The surface covered by this 66-residue minibinder had two parts: a helical stretch rich in alanine and other small or aliphatic residues, and a patch of strands and loops that mixed polar groups with tryptophans. It belonged to a killer toxin Kp4 domain-containing protein from Basidiomycota. All structures and effects on binding described here were computed, and none was measured in a laboratory.

Target sequence: MKFFSAVSIAAAASTLASAATLPGLMKRQGNIDDRPTCGTTGDATLSDCQWLHDNWPDFPDWSPTCHYWGGSIQTAWRPACHGNCCVYVDWNGGLWADIQTAVGHLLGCGDKGKNTVNGVLQVVDSGRVCISNGDGCGDCFED

Starting binder: GMTAVEAVKKVIAALKEEYPDSYDFIKAMNELLNIVLTLAYELGSEDLEEAGEYLEKEISEEFKKQ

In the starting model, the binder's first helix lay against target I9 and A13. Its second helix spanned both parts of the site, from target A12 and L16 to I73, T75 and W91, while the third reached target S5, W62 and H67. Each round applied one or two swaps to the best design so far.

## Round 1: E31W/L43M

Variant E31W/L43M was predicted to be a compromised binder. Binder E31, in the second helix, had rested against target L16, while L43 had no stable partner. The variant could not be placed reliably on the target. A bulky tryptophan may have been hard to fit beside L16, but either swap could have been responsible.

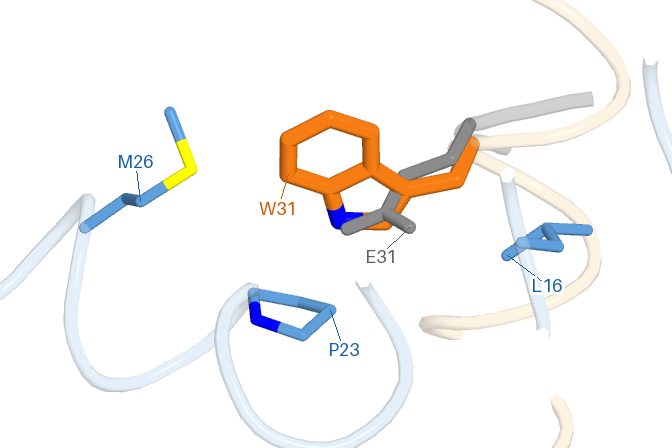
E31W is shown near target L16, P23 and M26, with the old side chain in gray, the new one in orange and target residues in blue. Only one of the repeated predictions is pictured each time, with dashes for its possible hydrogen bonds; only those that persist from model to model count as bonds in the text.

## Round 2: Y23W/E31M

The Y23W/E31M variant's predicted affinity decreased. Both swaps altered contacts made by the second helix, Y23 with target W91 and E31 with target L16, and the resulting pose was uncertain. Two hydrophobic replacements for E31 had now lost ground, though neither had been tested alone.

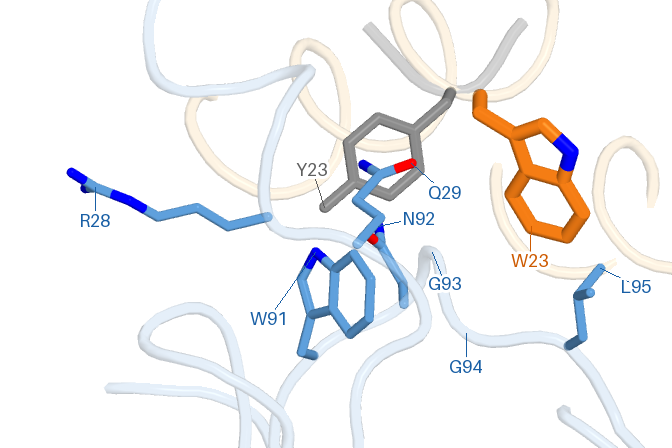
Y23W is shown with target R28, Q29 and the W91 to L95 stretch.

## Round 3: A4K/F63Y

Computed affinity after A4K/F63Y stood below that of the best design so far. Binder A4, in the first helix, had only grazed target S5 and I9, while F63, in the third, had leaned on target W62 and N92. The pair added a long charged side chain and a ring hydroxyl. With no dependable model of the complex, their effects could not be separated.

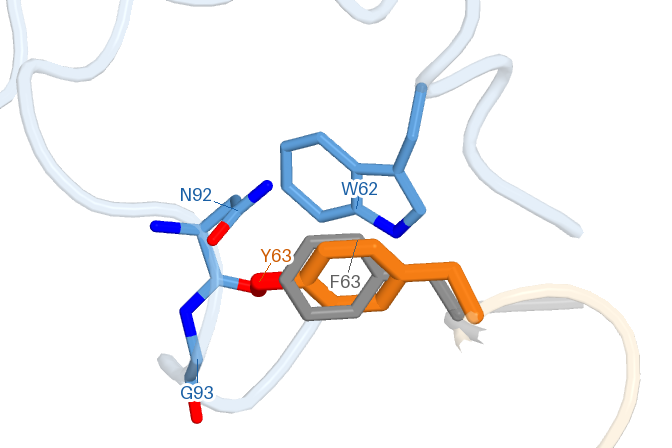
F63Y is shown beside target W62, N92 and G93.

## Round 4: I26Y

I26Y was predicted to leave the design a poorer binder. I26, in the second helix, had made only glancing contact with target W91. An aromatic ring might in principle stack against that tryptophan, but no clear binding arrangement emerged, perhaps because tyrosine needed more room than the position offered.

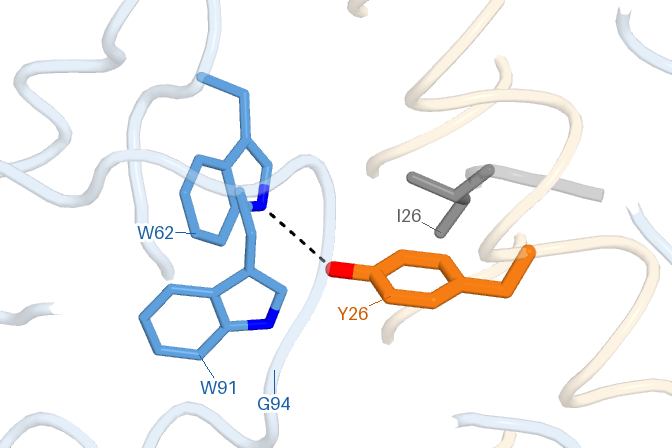
I26Y is shown with target W62, W91 and G94.

## Round 5: A28L

The A28L variant performed on par with the best design so far in the predictions. Alanine, in the second helix, had just brushed target L16, whereas leucine reached target A20. Binder D24 also met target M26, but binder E56 stopped packing against target T65. The extra contact brought no net gain, and the starting design was kept.

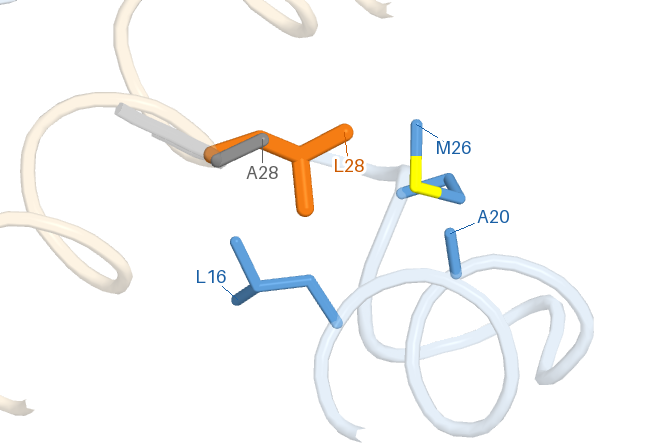
A28L is shown near target L16, A20 and M26.

## Round 6: L37S/Y41M

Variant L37S/Y41M was modelled as a weaker binder. One turn apart on the second helix, L37 and Y41 had together covered target I73, with L37 also touching target H67. The variant found no convincing pose. Trading leucine for a small polar residue and a ring for a flexible chain plausibly eroded this hydrophobic cover, although the share of each swap was unknown.

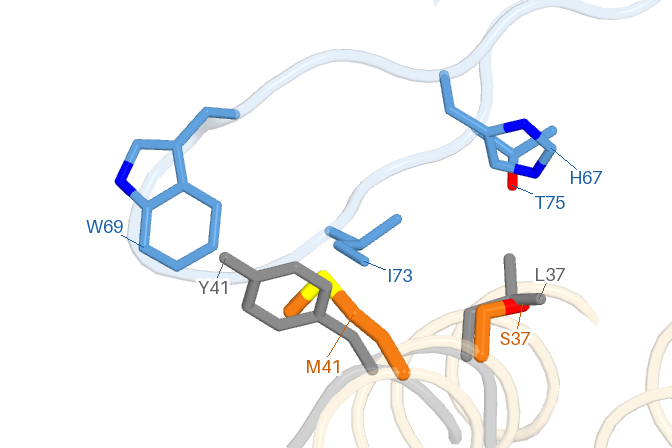
L37S and Y41M are shown with target H67, W69, I73 and T75.

## Round 7: M2Q

The M2Q variant's predicted affinity was maintained. Methionine and glutamine alike only skimmed target K2 and A6 from the binder's N-terminal loop. So peripheral a position seemed indifferent to the change in polarity, and the swap was not carried forward.

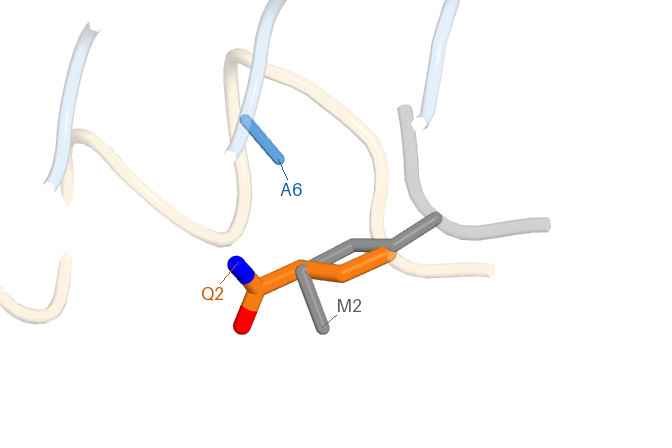
M2Q is shown next to target A6.

## Round 8: E56D

Predicted affinity after E56D fell below that of the best design so far. From the third helix, E56 had hydrogen-bonded to target T65 and H67 and lain against T65. The variant's placement was unreliable. Aspartate keeps the charge but is one methylene shorter, which suggested that this position depended on reach.

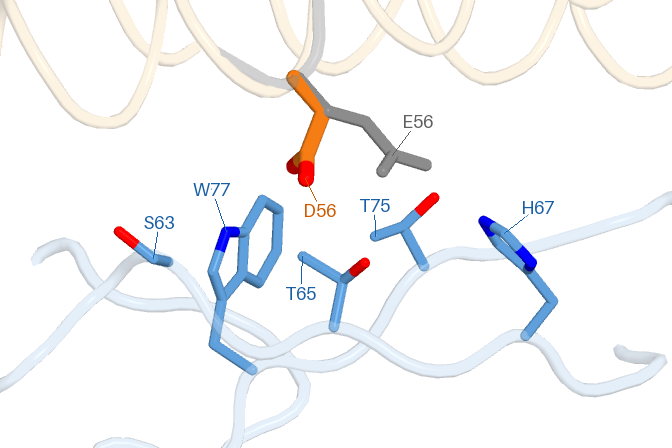
E56D is shown with target S63, T65, H67, T75 and W77, with the variant laid onto the earlier design's pose.

## Round 9: S60T

S60T was predicted to leave binding essentially unchanged. S60, in the third helix, had touched target W62 and hydrogen-bonded to its backbone. Threonine kept the touch but bonded to target W77 instead. Other contacts shifted too: binder E56 exchanged target T65 for T75, binder N34 lost its bond to the T75 backbone, and binder Y23 and K27 reached target N92 and L25, respectively. The changes apparently balanced out, and serine stayed.

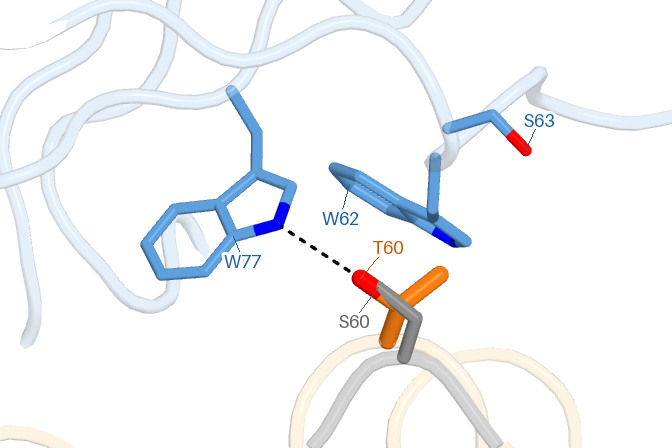
S60T is shown with target W62, S63 and W77.

## Round 10: T38V

In the computation, the T38V variant performed worse than the best design so far. T38, in the second helix, had hydrogen-bonded to the backbone of target I73, and the variant had no well-defined pose. Valine has nearly the same shape but carries a methyl in place of the hydroxyl, so the lost bond was the likely cause.

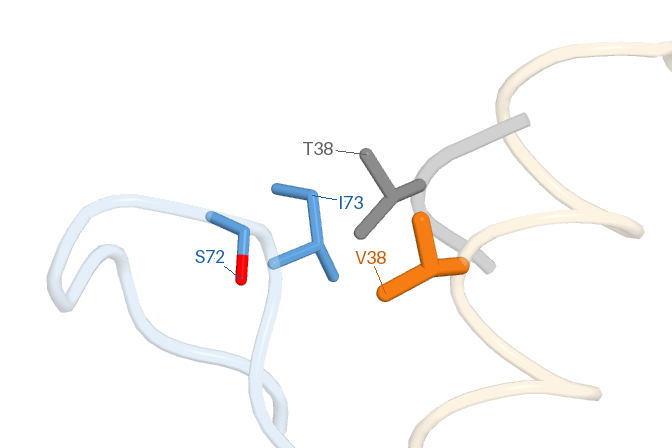
T38V is shown beside target S72 and I73.

## Round 11: N34S/D47E

Variant N34S/D47E was predicted to be a greatly improved binder. In the second helix, N34 had hydrogen-bonded to target Q74 and T75. The smaller serine kept a bond to Q74 and gave up T75 for target S72 and the I73 backbone. In the third helix, D47 had hardly reached target K2 and S5, whereas the longer glutamate settled against the positively charged K2. Binder S60 also gained a hydrogen bond to target W77.

A closer fit along the strand and better charge pairing were both plausible, and neither swap could be credited alone. This variant became the best design so far.

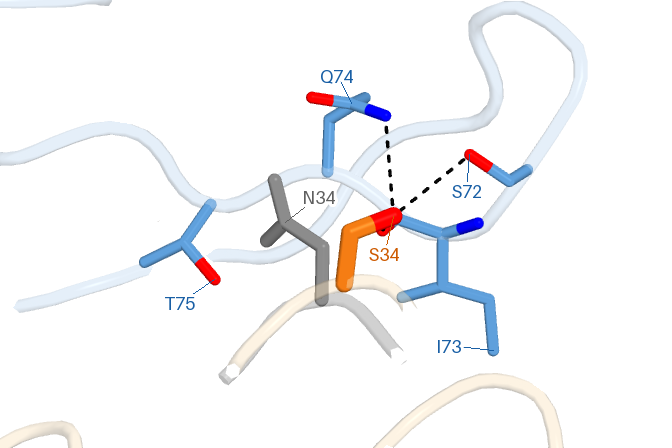
N34S is shown with target S72, I73, Q74 and T75.

## Round 12: E47Q

The E47Q variant's computed affinity dropped relative to the new best design. Glutamate had lain against target K2, but glutamine kept only a faint contact. Since the two are similar in length, the negative charge probably mattered. Together with the weak contact made by the original aspartate, this suggested that engaging K2 took both charge and reach.

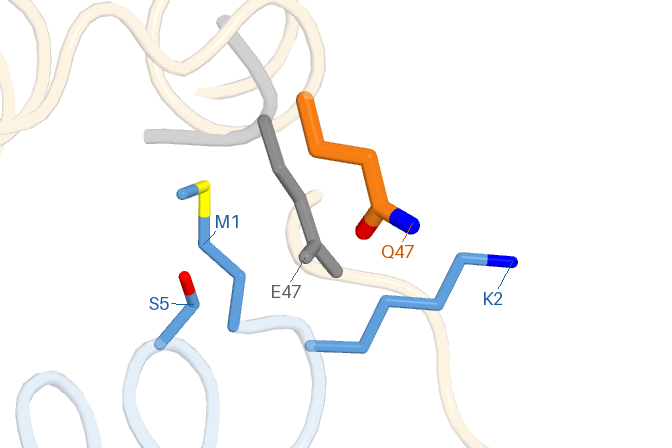
E47Q is shown near target M1, K2 and S5.

## Round 13: Y23Q/F63K

Predicted affinity after Y23Q/F63K stood far below that of the best design so far. Binder Y23 had been resting on target W91 and G93, and F63 on target W62 and W77. With both rings replaced by flexible polar chains, the complex could no longer be modelled with confidence. The tryptophan-rich patch seemed to need aromatic cover, though the pair did not reveal which ring mattered more.

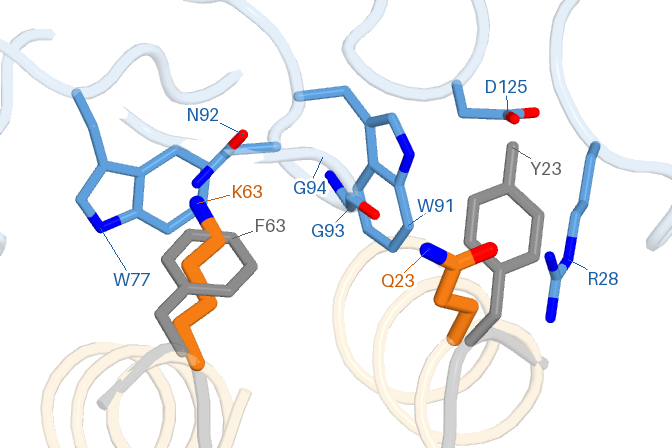
Y23Q and F63K are shown with target R28, W77, W91 to G94 and D125, with the variant laid onto the earlier design's pose.

## Round 14: S60N

S60N was predicted to make the design a poorer binder. Asparagine preserved the contact with target W62 and the hydrogen bond to W77, but lost the bond to the W62 backbone. Threonine had also lacked that bond at no net cost, though in the starting design, where serine had yet to engage W77. Here serine reached both partners, and the larger amide may have fitted between them less well.

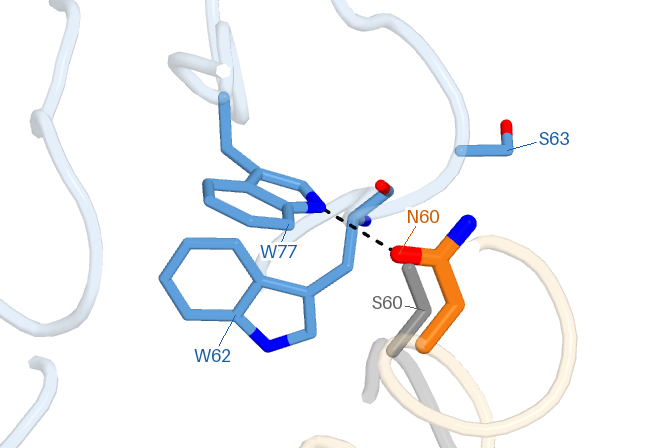
S60N is shown with target W62, S63 and W77.

## Round 15: S22Y

The S22Y variant was predicted to perform far better than the best design so far. Serine, at the start of the second helix, had no lasting contact with the target, and tyrosine itself only brushed target N92. New contacts appeared elsewhere, between binder I26 and target N92, binder E56 and target T75, and binder Q66 and target G94.

The ring may have helped seat this end of the binder, but its own slight contact did not explain so large a gain. S22Y was carried forward alongside N34S/D47E.

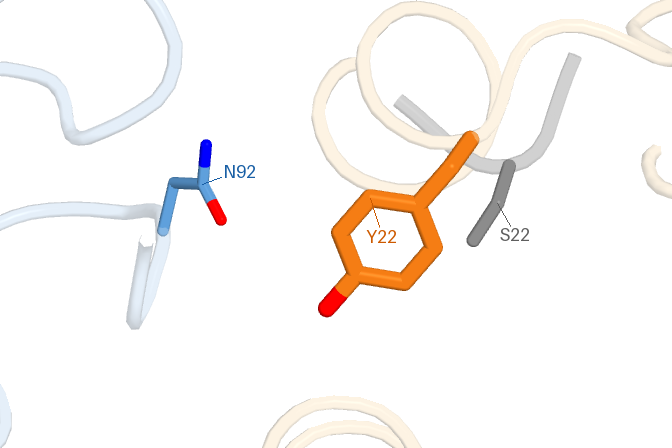
S22Y is shown beside target N92.

## Round 16: F63Y

Variant F63Y behaved as an improved binder in the predictions. Phenylalanine had by now been nestled among target W62, W77, W91, N92 and G93. Tyrosine kept these contacts except G93 and added a hydrogen bond to the N92 backbone. Binder Y22 also bonded to that backbone, and Y23 gained contact with W91, while Y23 and I26 withdrew from N92 and Q66 left target G94.

The hydroxyl probably helped by adding a polar anchor without sacrificing the ring, and the swap was kept. Its poor showing in round 3 could have reflected either the accompanying A4K or the earlier background.

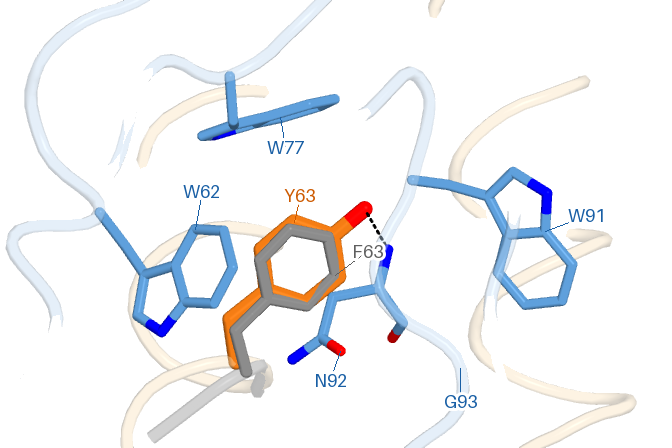
F63Y is shown among target W62, W77, W91, N92 and G93.

## What the predictions favored

The overall best design carried S22Y/N34S/D47E/F63Y. It had a confidently modelled interface and was predicted to bind far better than the starting design.

Final binder: GMTAVEAVKKVIAALKEEYPDYYDFIKAMNELLSIVLTLAYELGSEELEEAGEYLEKEISEEYKKQ

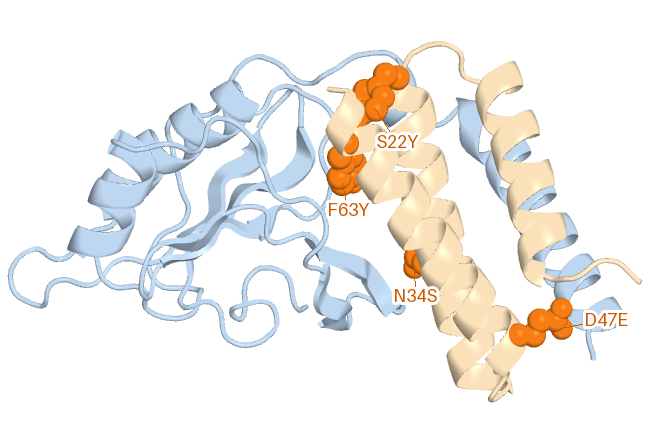
The whole final complex is shown with the target in pale blue, the binder in pale orange and the side chains that differ from the start as orange spheres.

At the target's tryptophan-rich patch, the predictions favored aromatic residues at binder positions 22, 23 and 63, with tyrosines at 22 and 63 bonding to the backbone of target N92. Around the strands, they favored small hydroxyl side chains: binder S34 and T38 for the target S72 to Q74 segment, and S60 for target W62 and W77. Binder L37 and Y41 supplied hydrophobic cover for target I73.

Long acidic side chains suited binder position 56, facing target T65, H67 and T75, and position 47, facing target K2. Along the target's helical stretch, binder A7, V8, V11, L32, I35 and L48 provided nonpolar contacts, although these positions were never varied.

The predictions argued against shortening binder E56, neutralizing E47, removing the T38 hydroxyl, or placing tyrosine at 26 or asparagine at 60. With less certainty, because the swaps came in pairs, they also disfavored hydrophobic replacements for E31, thinning the cover over target I73, and exchanging the rings at binder positions 23 and 63 for flexible polar chains.